# Substitutions in a minibinder against a DUF1877 family protein

The binder covers a surface made of a short strand, its flanking loops and a long helix on a DUF1877 family protein from Gammaproteobacteria.

Target sequence: MPDVYLLGKPDEIEALAPDDAPDEIALCLNTGPLDREARLPLYALLEGLLIEEAGGLESLVQAIDADGPYLFRVDEKVCDKLARFEDEAVETLLLNWRACAAIEGLQIDQDDLLKFLFELTHLCKIRDQNSDLELYLYHEG

Starting 67-residue minibinder: PIAEREIDELSFEELARVYRELRARSGFFGIRSRRPLRYYAAAEEHLRRMVEFYLRADGFSLEEVAR

Predicted structure:
Amino acid sequence: MPDVYLLGKPDEIEALAPDDAPDEIALCLNTGPLDREARLPLYALLEGLLIEEAGGLESLVQAIDADGPYLFRVDEKVCDKLARFEDEAVETLLLNWRACAAIEGLQIDQDDLLKFLFELTHLCKIRDQNSDLELYLYHEG
Amino acid sequence: PIAEREIDELSFEELARVYRELRARSGFFGIRSRRPLRYYAAAEEHLRRMVEFYLRADGFSLEEVAR
């Protein structure tokens, strides 16, 4: 199962049980083939870090069950930077991210990546405009 | 701009329907929720921006998608 970004209230997201459907309590963005190894380079670009330094930008909150799902928190600085992107600047972010080795290996259509980034930036803008929401990454295992 | 005015004239329900149609044509990506998007502050504004982007990226007119 692909990883999913969840935007929602911490008390609802962190109370998810193994059989719960996250889309009943959160805005969900499916990441498709963009796993952690694809996402961390994006975060490293945003924060000016080396990729090997970016692991904490998705930090484990809990294992919902022993073999998953696992819930990660997306770092607030990453979310804030994504929220500040003007729509016109997203293409530049795409070009820089696409140049990373992990992304080159995935052979993802450029238009699909651009749509994904556009959706992610607007998800973060909604987060910024709703003070009780936080962004998580849901890894089913 | 004529296209911006047409999008601004859509009701929220119409806008949500157009977004779902554009998302289905574009594959897996897209924000989903079983909770109504009106629940979230500013969600309609962001939905409108995403519809504008998808129309431009896919080369569809609003008329083709909105019926």
């Amino acid at each position: 199962m692909p990883d999913v970004y969840l935007l929602g209230k911490p008390d609802e997201i962190e109370a998810l049980a193994p059989d719960d459907a996250p889309d009943e309590i959160a805005l969900c963005l499916n990441t498709g083939p963009l796993d952690r190894e694809a996402r961390l380079p994006l975060y490293a670009l945003l924060e000016g870090l080396l990729i090997e330094e970016a692991g904490g930008l998705e930090s484990l909150v809990q294992a919902i069950d022993a073999d998953g799902p696992y819930l990660f928190r997306v770092d607030e600085k990453v979310c804030d930077k994504l929220a500040r992107f003007e729509d016109e600047a997203v293409e530049t972010l795409l070009l820089n991210w696409r140049a990373c080795a992990a992304i080159e290996g995935l052979q993802i259509d450029q238009d699909d990546l651009l749509k994904f980034l556009f959706e992610l930036t607007h998800l973060c803008k909604i987060r910024d405009q709703n003070s009780d929401l936080e962004l998580y990454l849901y890894h089913e295992g | 701009p004529i296209a911006e005015r047409e999008i601004d004239e859509l009701s929220f329900e119409e806008l949500a329907r157009v977004y779902r149609e554009l998302r289905a044509r574009s594959g897996f990506f897209g924000i989903r929720s079983r909770r109504p998007l009106r629940y979230y502050a500013a969600a309609e504004e962001h939905l409108r921006r995403m519809v504008e982007f998808y129309l431009r990226a896919d080369g569809f007119s609003l008329e083709e998608v909105a019926r």

The binder's long loop follows the target strand around Leu27 and Cys28. Its second and third helices meet the target helix, which presents Lys115, Phe118, Glu119 and His122. Every structure and outcome here comes from computation, and no affinity has been measured. Each mutant is compared with the working design, the best so far, which is initially the starting sequence.

## Polar contacts with the target helix and strand

Y19K, R32Q and H46Q together are expected to reduce affinity sharply. Binder Lys19 replaces the tyrosine's hydrogen bond to target Glu119 with a salt bridge, and Gln32 preserves the backbone bond to target Cys28. Gln46 still bonds to target His122 but no longer to Gln129. These modest changes do not readily explain so large a decline.

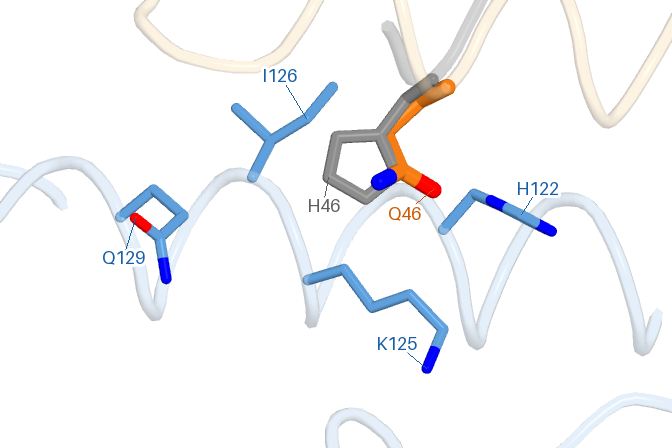
H46Q beside target His122, Lys125, Ile126 and Gln129, with the old side chain gray, the new one orange and target residues blue. Dashes in these pictures mark polar contacts in a single prediction; the text counts only contacts that most of the models share.

With Y19K and R32P, the modelled interaction gets much weaker. Binder Lys19 again pairs with target Glu119. Proline has no amide hydrogen to donate, and position 32 loses its backbone bond to target Cys28, while binder Ile31 leaves target Leu27 and Leu123. Both mutants carrying Lys19 fare poorly, so its salt bridge may be no substitute for the tyrosine, although neither isolates it.

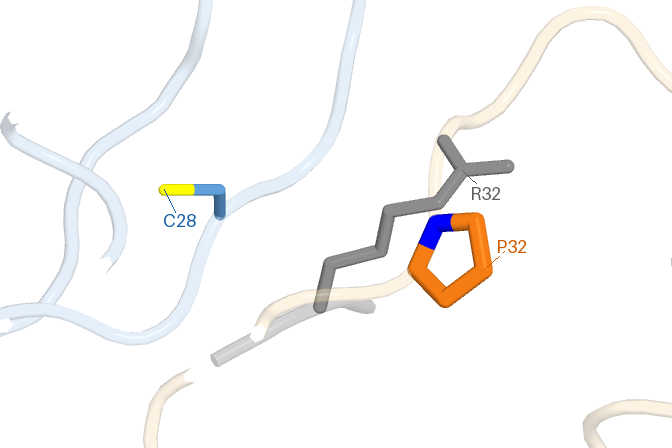
R32P beside target Cys28.

The pair A42L and D58E is computed to be highly unfavorable. Binder Ala42 originally rests against target Gln129, and Asp58 in the third helix forms a salt bridge with target Lys115. Glutamate keeps that charge on a longer side chain, but the mutant cannot be placed reliably on the target, leaving the cause unclear.

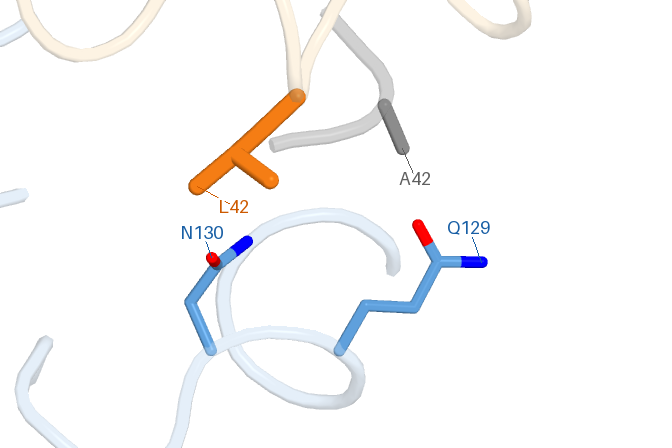
A42L near target Gln129 and Asn130.

## The long loop and its neighbors

Predicted affinity decreases steeply with I31E, R35D and Y40L. Binder Glu31 and Leu40 give up the nonpolar contacts their predecessors made around target Leu27. Asp35 loses the salt bridge to target Glu12, whose charge it now shares. The binder settles in a different position, without the loop's bonds to the backbone of target Asp23, Ala26 and Cys28.

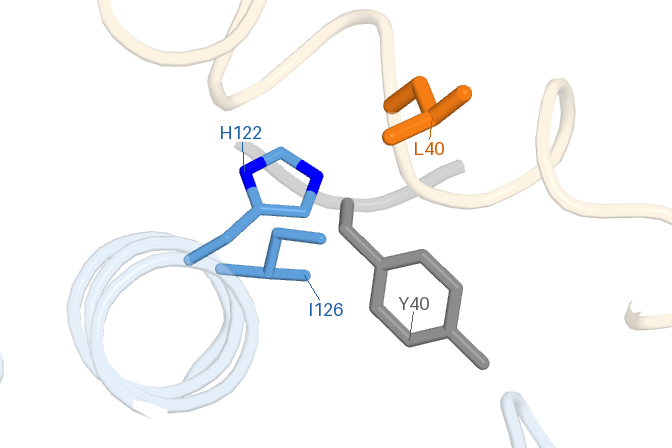
Y40L near target His122 and Ile126, with the old binder laid onto the new pose.

For Y19F, R32F and R49Q, the predicted effect is negative. Binder Phe32 keeps the backbone bond and adds contact with target Asp23, Cys28 and Asn30, while Gln49 lies against target His122 as the arginine did. Phe19 lacks the hydroxyl that bonded to target Glu119, a plausible cost that the added contacts may not repay.

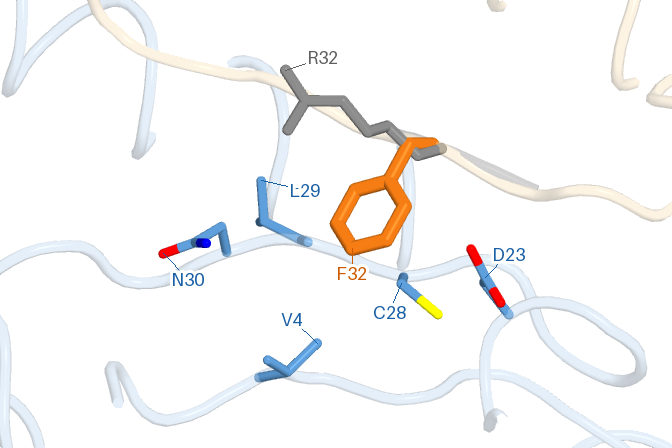
R32F among target Val4, Asp23, Cys28, Leu29 and Asn30.

Combining I31R with R34H makes the modelled interaction far weaker. Binder Arg31 finds no lasting partner in place of target Leu27 and Leu123. His34 gives up the arginine's salt bridge to target Glu24 and backbone bond to Asp23, reaching Leu27 and the Cys28 backbone instead as the binder moves. A mostly neutral histidine is probably less suited to that acidic patch.

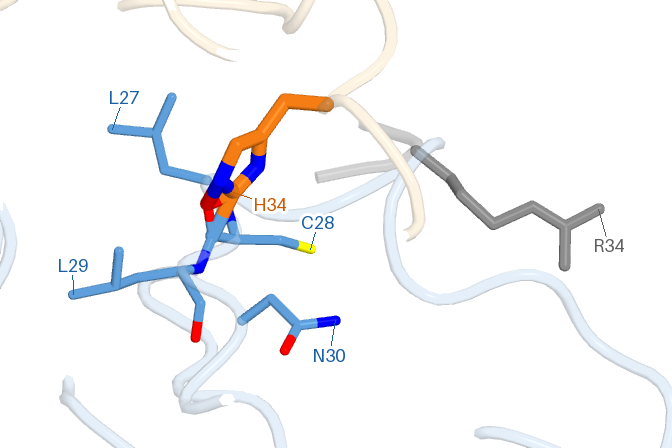
R34H beside target Leu27, Cys28, Leu29 and Asn30, with the old binder laid onto the new pose.

S26G, L37Q and Y40W are expected to reduce affinity. Binder Gly26, in the second helix, has no hydroxyl to bond with target Lys115, and Gln37 loses the leucine's faint contact with target Leu27. The bulkier Trp40 keeps target Leu27 but not Leu133. Binder Arg35 also loses its salt bridge, so several small costs may be accumulating.

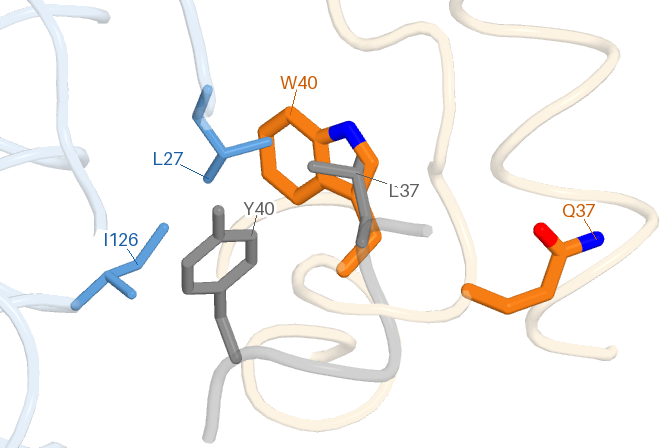
Y40W and L37Q near target Leu27 and Ile126, with the old binder laid onto the new pose.

The predicted effect of F29D, R32I and Y40R is strongly negative. Binder Phe29 lay against target Gly32, Asp112 and Phe116, whereas Asp29 only grazes Asn30. Arg40 abandons the tyrosine's leucine partners, and the binder shifts, although Ile32 retains the bond to target Cys28. Replacing aromatic rings with charges likely suits these partly nonpolar sites poorly.

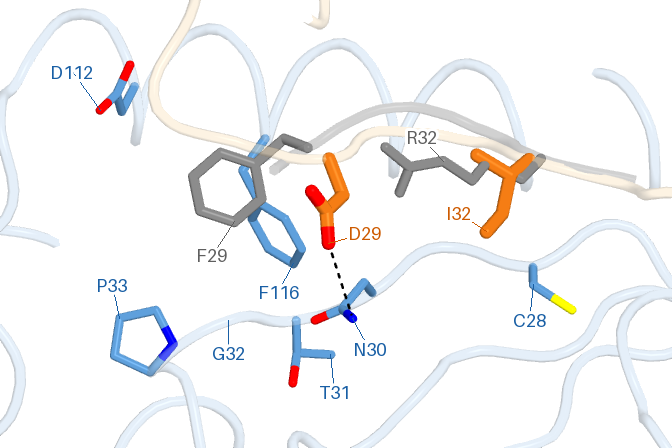
F29D and R32I near target Cys28, Asn30, Gly32, Asp112 and Phe116.

Y39H with A42G leaves predicted affinity essentially unchanged, and neither substitution is kept. Binder His39 drops the hydrogen bond to target Lys9. Gly42 only brushes target Gln129, which binder Ala41 now touches. The Lys9 bond appears dispensable, and the neighboring alanine may compensate for the missing methyl group.

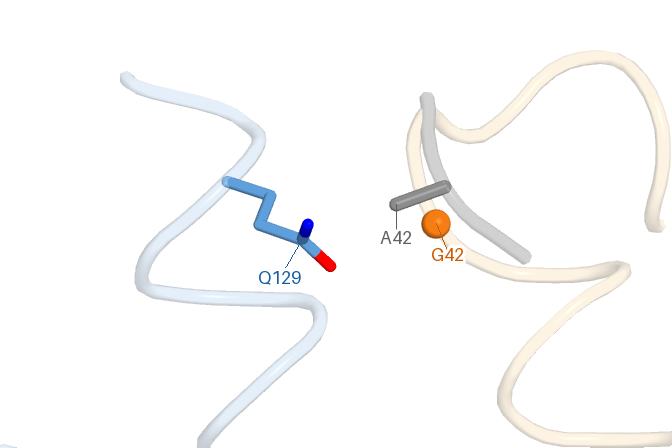
A42G beside target Gln129.

S33A, R34E and M50H are computed to be very unfavorable, and no dependable binding position emerges. Ala33 removes the binder hydroxyl that bonded to the backbone of target Ala26. Glu34 brings negative charge to a position that faced target Asp23 and Glu24. His50 puts a polar ring where methionine lay against target Phe118, Glu119 and His122. Any of these could contribute.

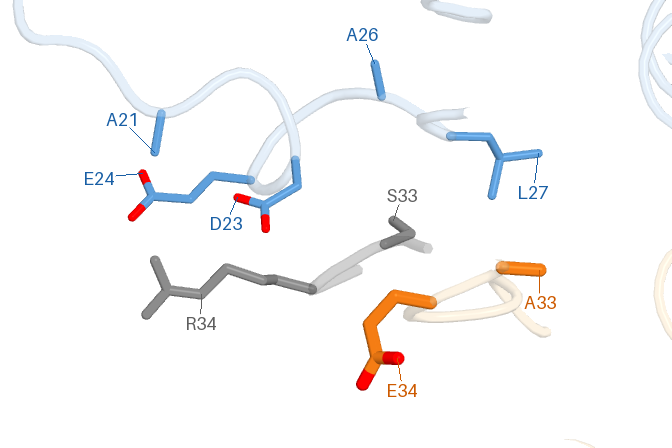
R34E and S33A near target Asp23, Glu24, Ala26 and Leu27, with the mutant laid onto the earlier design's pose.

Under R35S, Y40L and A42H, predicted affinity decreases. The short binder Ser35 forfeits the salt bridge to target Glu12 and only skims Ile25. Leu40 keeps target Leu27 but exchanges Leu133 for Asn130, while His42 maintains contact with target Gln129. Lost reach at positions 35 and 40 is a reasonable explanation.

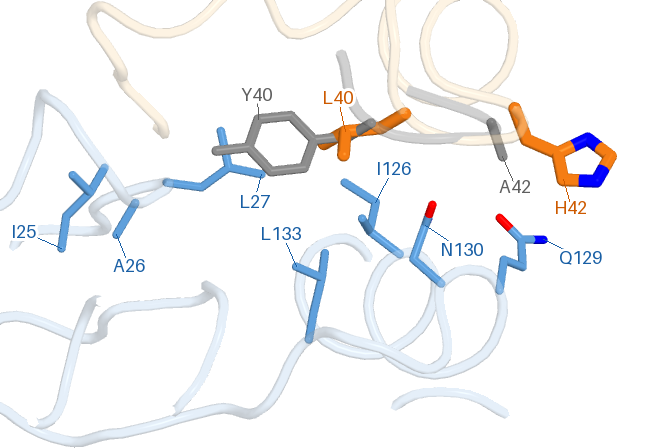
Y40L and A42H near target Leu27, Ile126, Gln129, Asn130 and Leu133.

The modelled interaction gets weaker with I31T, R35E and A41F. The binder changes position, its Thr31 leaving target Leu27 and Leu123, and Glu35 trading the Glu12 salt bridge for target Leu27 and the Cys28 backbone. Phe41 loses alanine's backbone bond to target Asn130, perhaps because the ring is hard to accommodate. A new salt bridge from binder Arg23 to target Glu119 does not offset the losses.

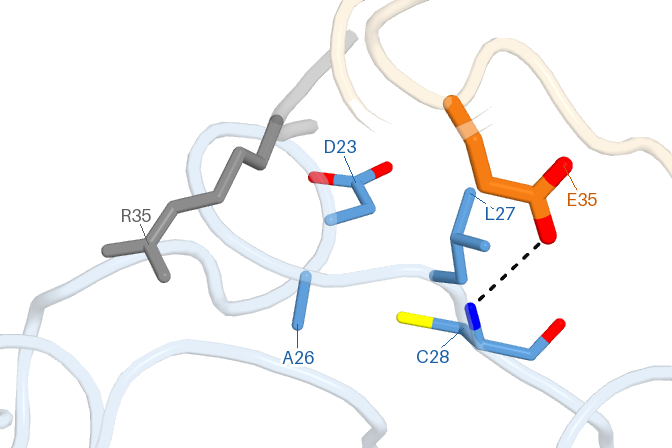
R35E near target Asp23, Ala26, Leu27 and Cys28, with the old binder laid onto the new pose.

## The third helix and adjoining loop

S26K, L37G and F53L are expected to reduce affinity greatly. Binder Lys26 brings positive charge to a position that bonded to target Lys115, Gly37 may loosen the loop, and Leu53 removes a ring that covered target Leu114, Lys115 and Phe118. The complex is too uncertain to show which change matters.

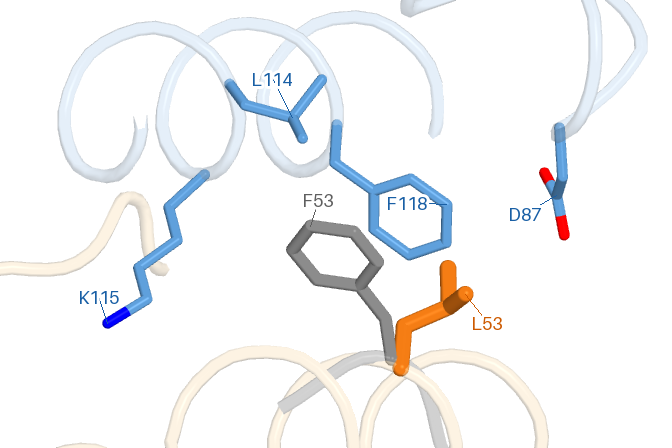
F53L near target Asp87, Leu114, Lys115 and Phe118, with the mutant laid onto the earlier design's pose.

A41H with F53L also has a large negative predicted effect. Binder His41, like Phe41 earlier, loses the backbone bond to target Asn130. Leu53 reaches the same target residues as the phenylalanine, but may cover them less fully. Further along that face, binder His46 loses target Ile126 and Arg49 loses target His122.

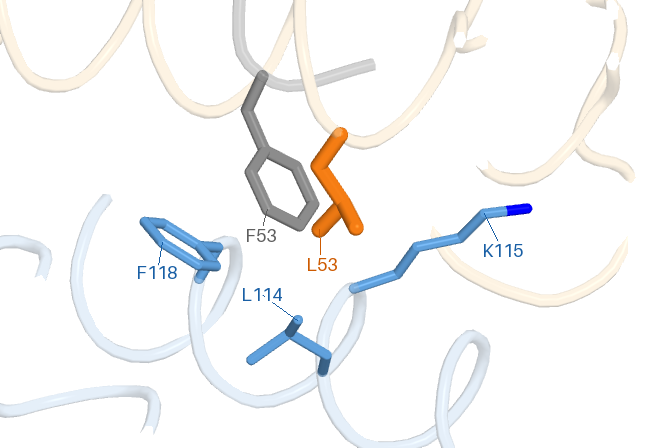
F53L against target Leu114, Lys115 and Phe118.

Predicted affinity falls markedly with Y19F, I31L and F53M. Binder Leu31 extends its contacts to target Leu29 and Glu119, but Phe19 again lacks the bond to Glu119, and Met53 misses target Leu114. Every replacement at position 19 or 53 accompanies a decline, suggesting that the original residues fit well, though none is tested alone.

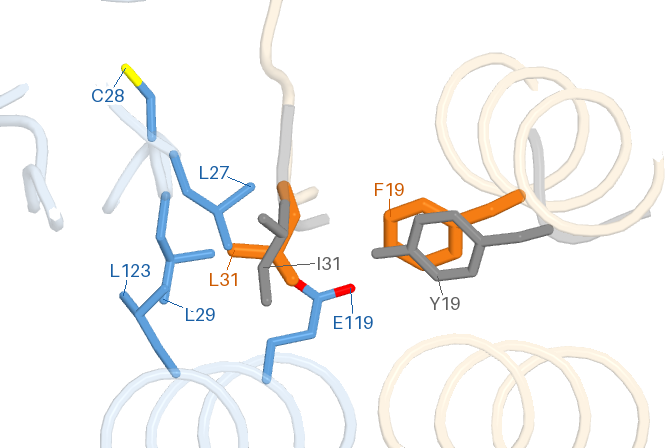
I31L and Y19F near target Leu27, Leu29, Glu119 and Leu123.

A42R and A57I are expected to enhance affinity, and this mutant becomes the working design. Binder Arg42 retains the contact with target Gln129. In the third helix, Ala57 hardly reached target Lys115, whereas Ile57 lies against Asp111, Leu114 and Lys115. Extending the nonpolar surface beside binder Phe53 is the likelier source of the gain, but Arg42 may contribute.

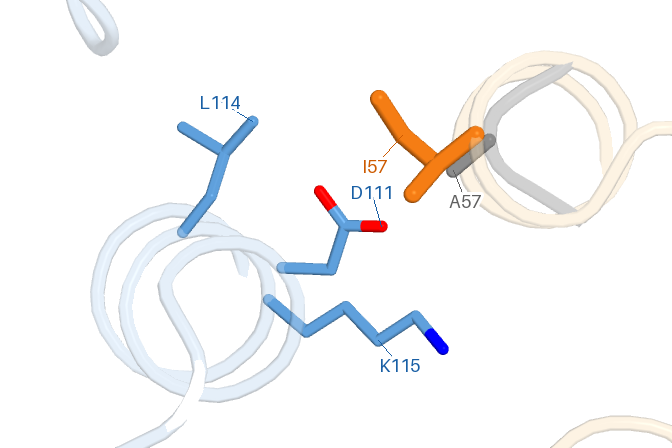
A57I against target Asp111, Leu114 and Lys115.

Added to this working design, I31E, R32P and H46S have a positive predicted effect and are kept. Binder Glu31 and Pro32 hold no persistent target contacts, giving up the patch around target Leu27 and the Cys28 backbone bond. The small Ser46 bonds to target His122 and touches Ile126, but releases Lys125 and Gln129. Elsewhere, binder Arg23 pairs with target Glu119, Phe28 gains target Asp112 and Phe29 gains target Gly32. The loop may be settling into a better arrangement. Since I31E and R32P each appeared in much poorer mutants, their effects may depend on the accompanying sequence.

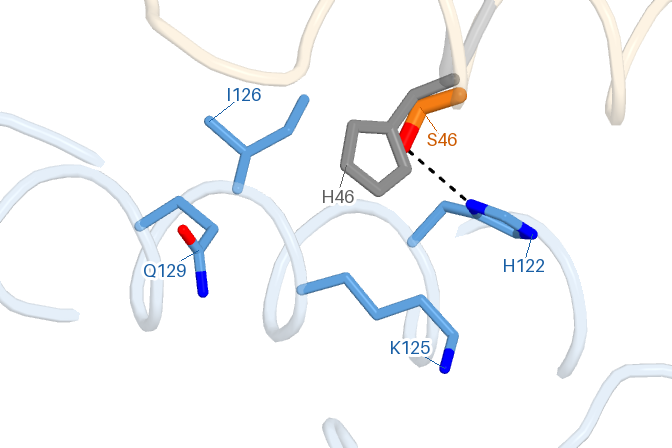
H46S beside target His122, Lys125, Ile126 and Gln129.

## The resulting interface

The best design carries I31E, R32P, A42R, H46S and A57I. Its interface is modelled with confidence, and its predicted interaction is much stronger than that of the start.

Final sequence: PIAEREIDELSFEELARVYRELRARSGFFGEPSRRPLRYYARAEESLRRMVEFYLRIDGFSLEEVAR

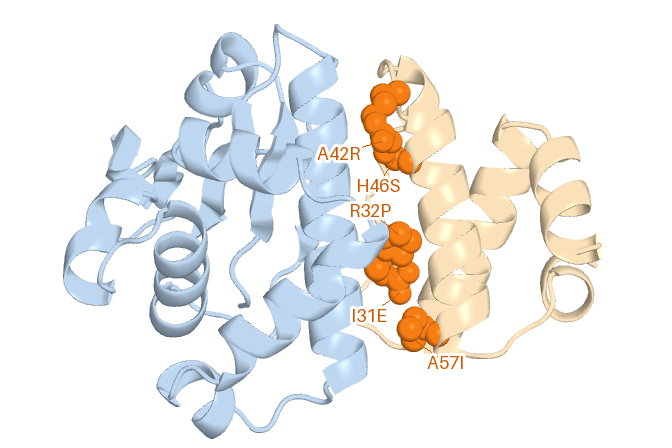
The final complex, with the target pale blue, the binder pale orange and side chains that differ from the start as orange spheres.

## What the predictions favor

Along the target helix, the predictions favor nonpolar coverage of Leu114, Lys115 and Phe118 by binder Met50, Phe53 and Ile57. Polar partners border this patch: binder Tyr19, Arg23 and Tyr54 for target Glu119, Ser26 and Asp58 for target Lys115, and Arg56 for target Glu91. A small hydrogen-bonding residue suffices at binder position 46, opposite target His122.

In the loop, they favor aromatic rings at binder positions 28 and 29 near target Phe116, and Tyr40 against target Leu27, Ile126 and Leu133. Binder Ser33 bonds to the strand backbone, arginines at 34 and 35 suit the acidic stretch around target Asp23 and Glu24, and a small residue at 41 preserves the bond to target Asn130. Binder positions 31 and 32 need not touch the target in the final arrangement.

Because substitutions are tested in groups, the cautions are inferences. The predictions argue against acidic residues at binder positions 29, 34 and 35, lysine at 26, bulky rings at 41, and replacement of Tyr19, Tyr40 or Phe53.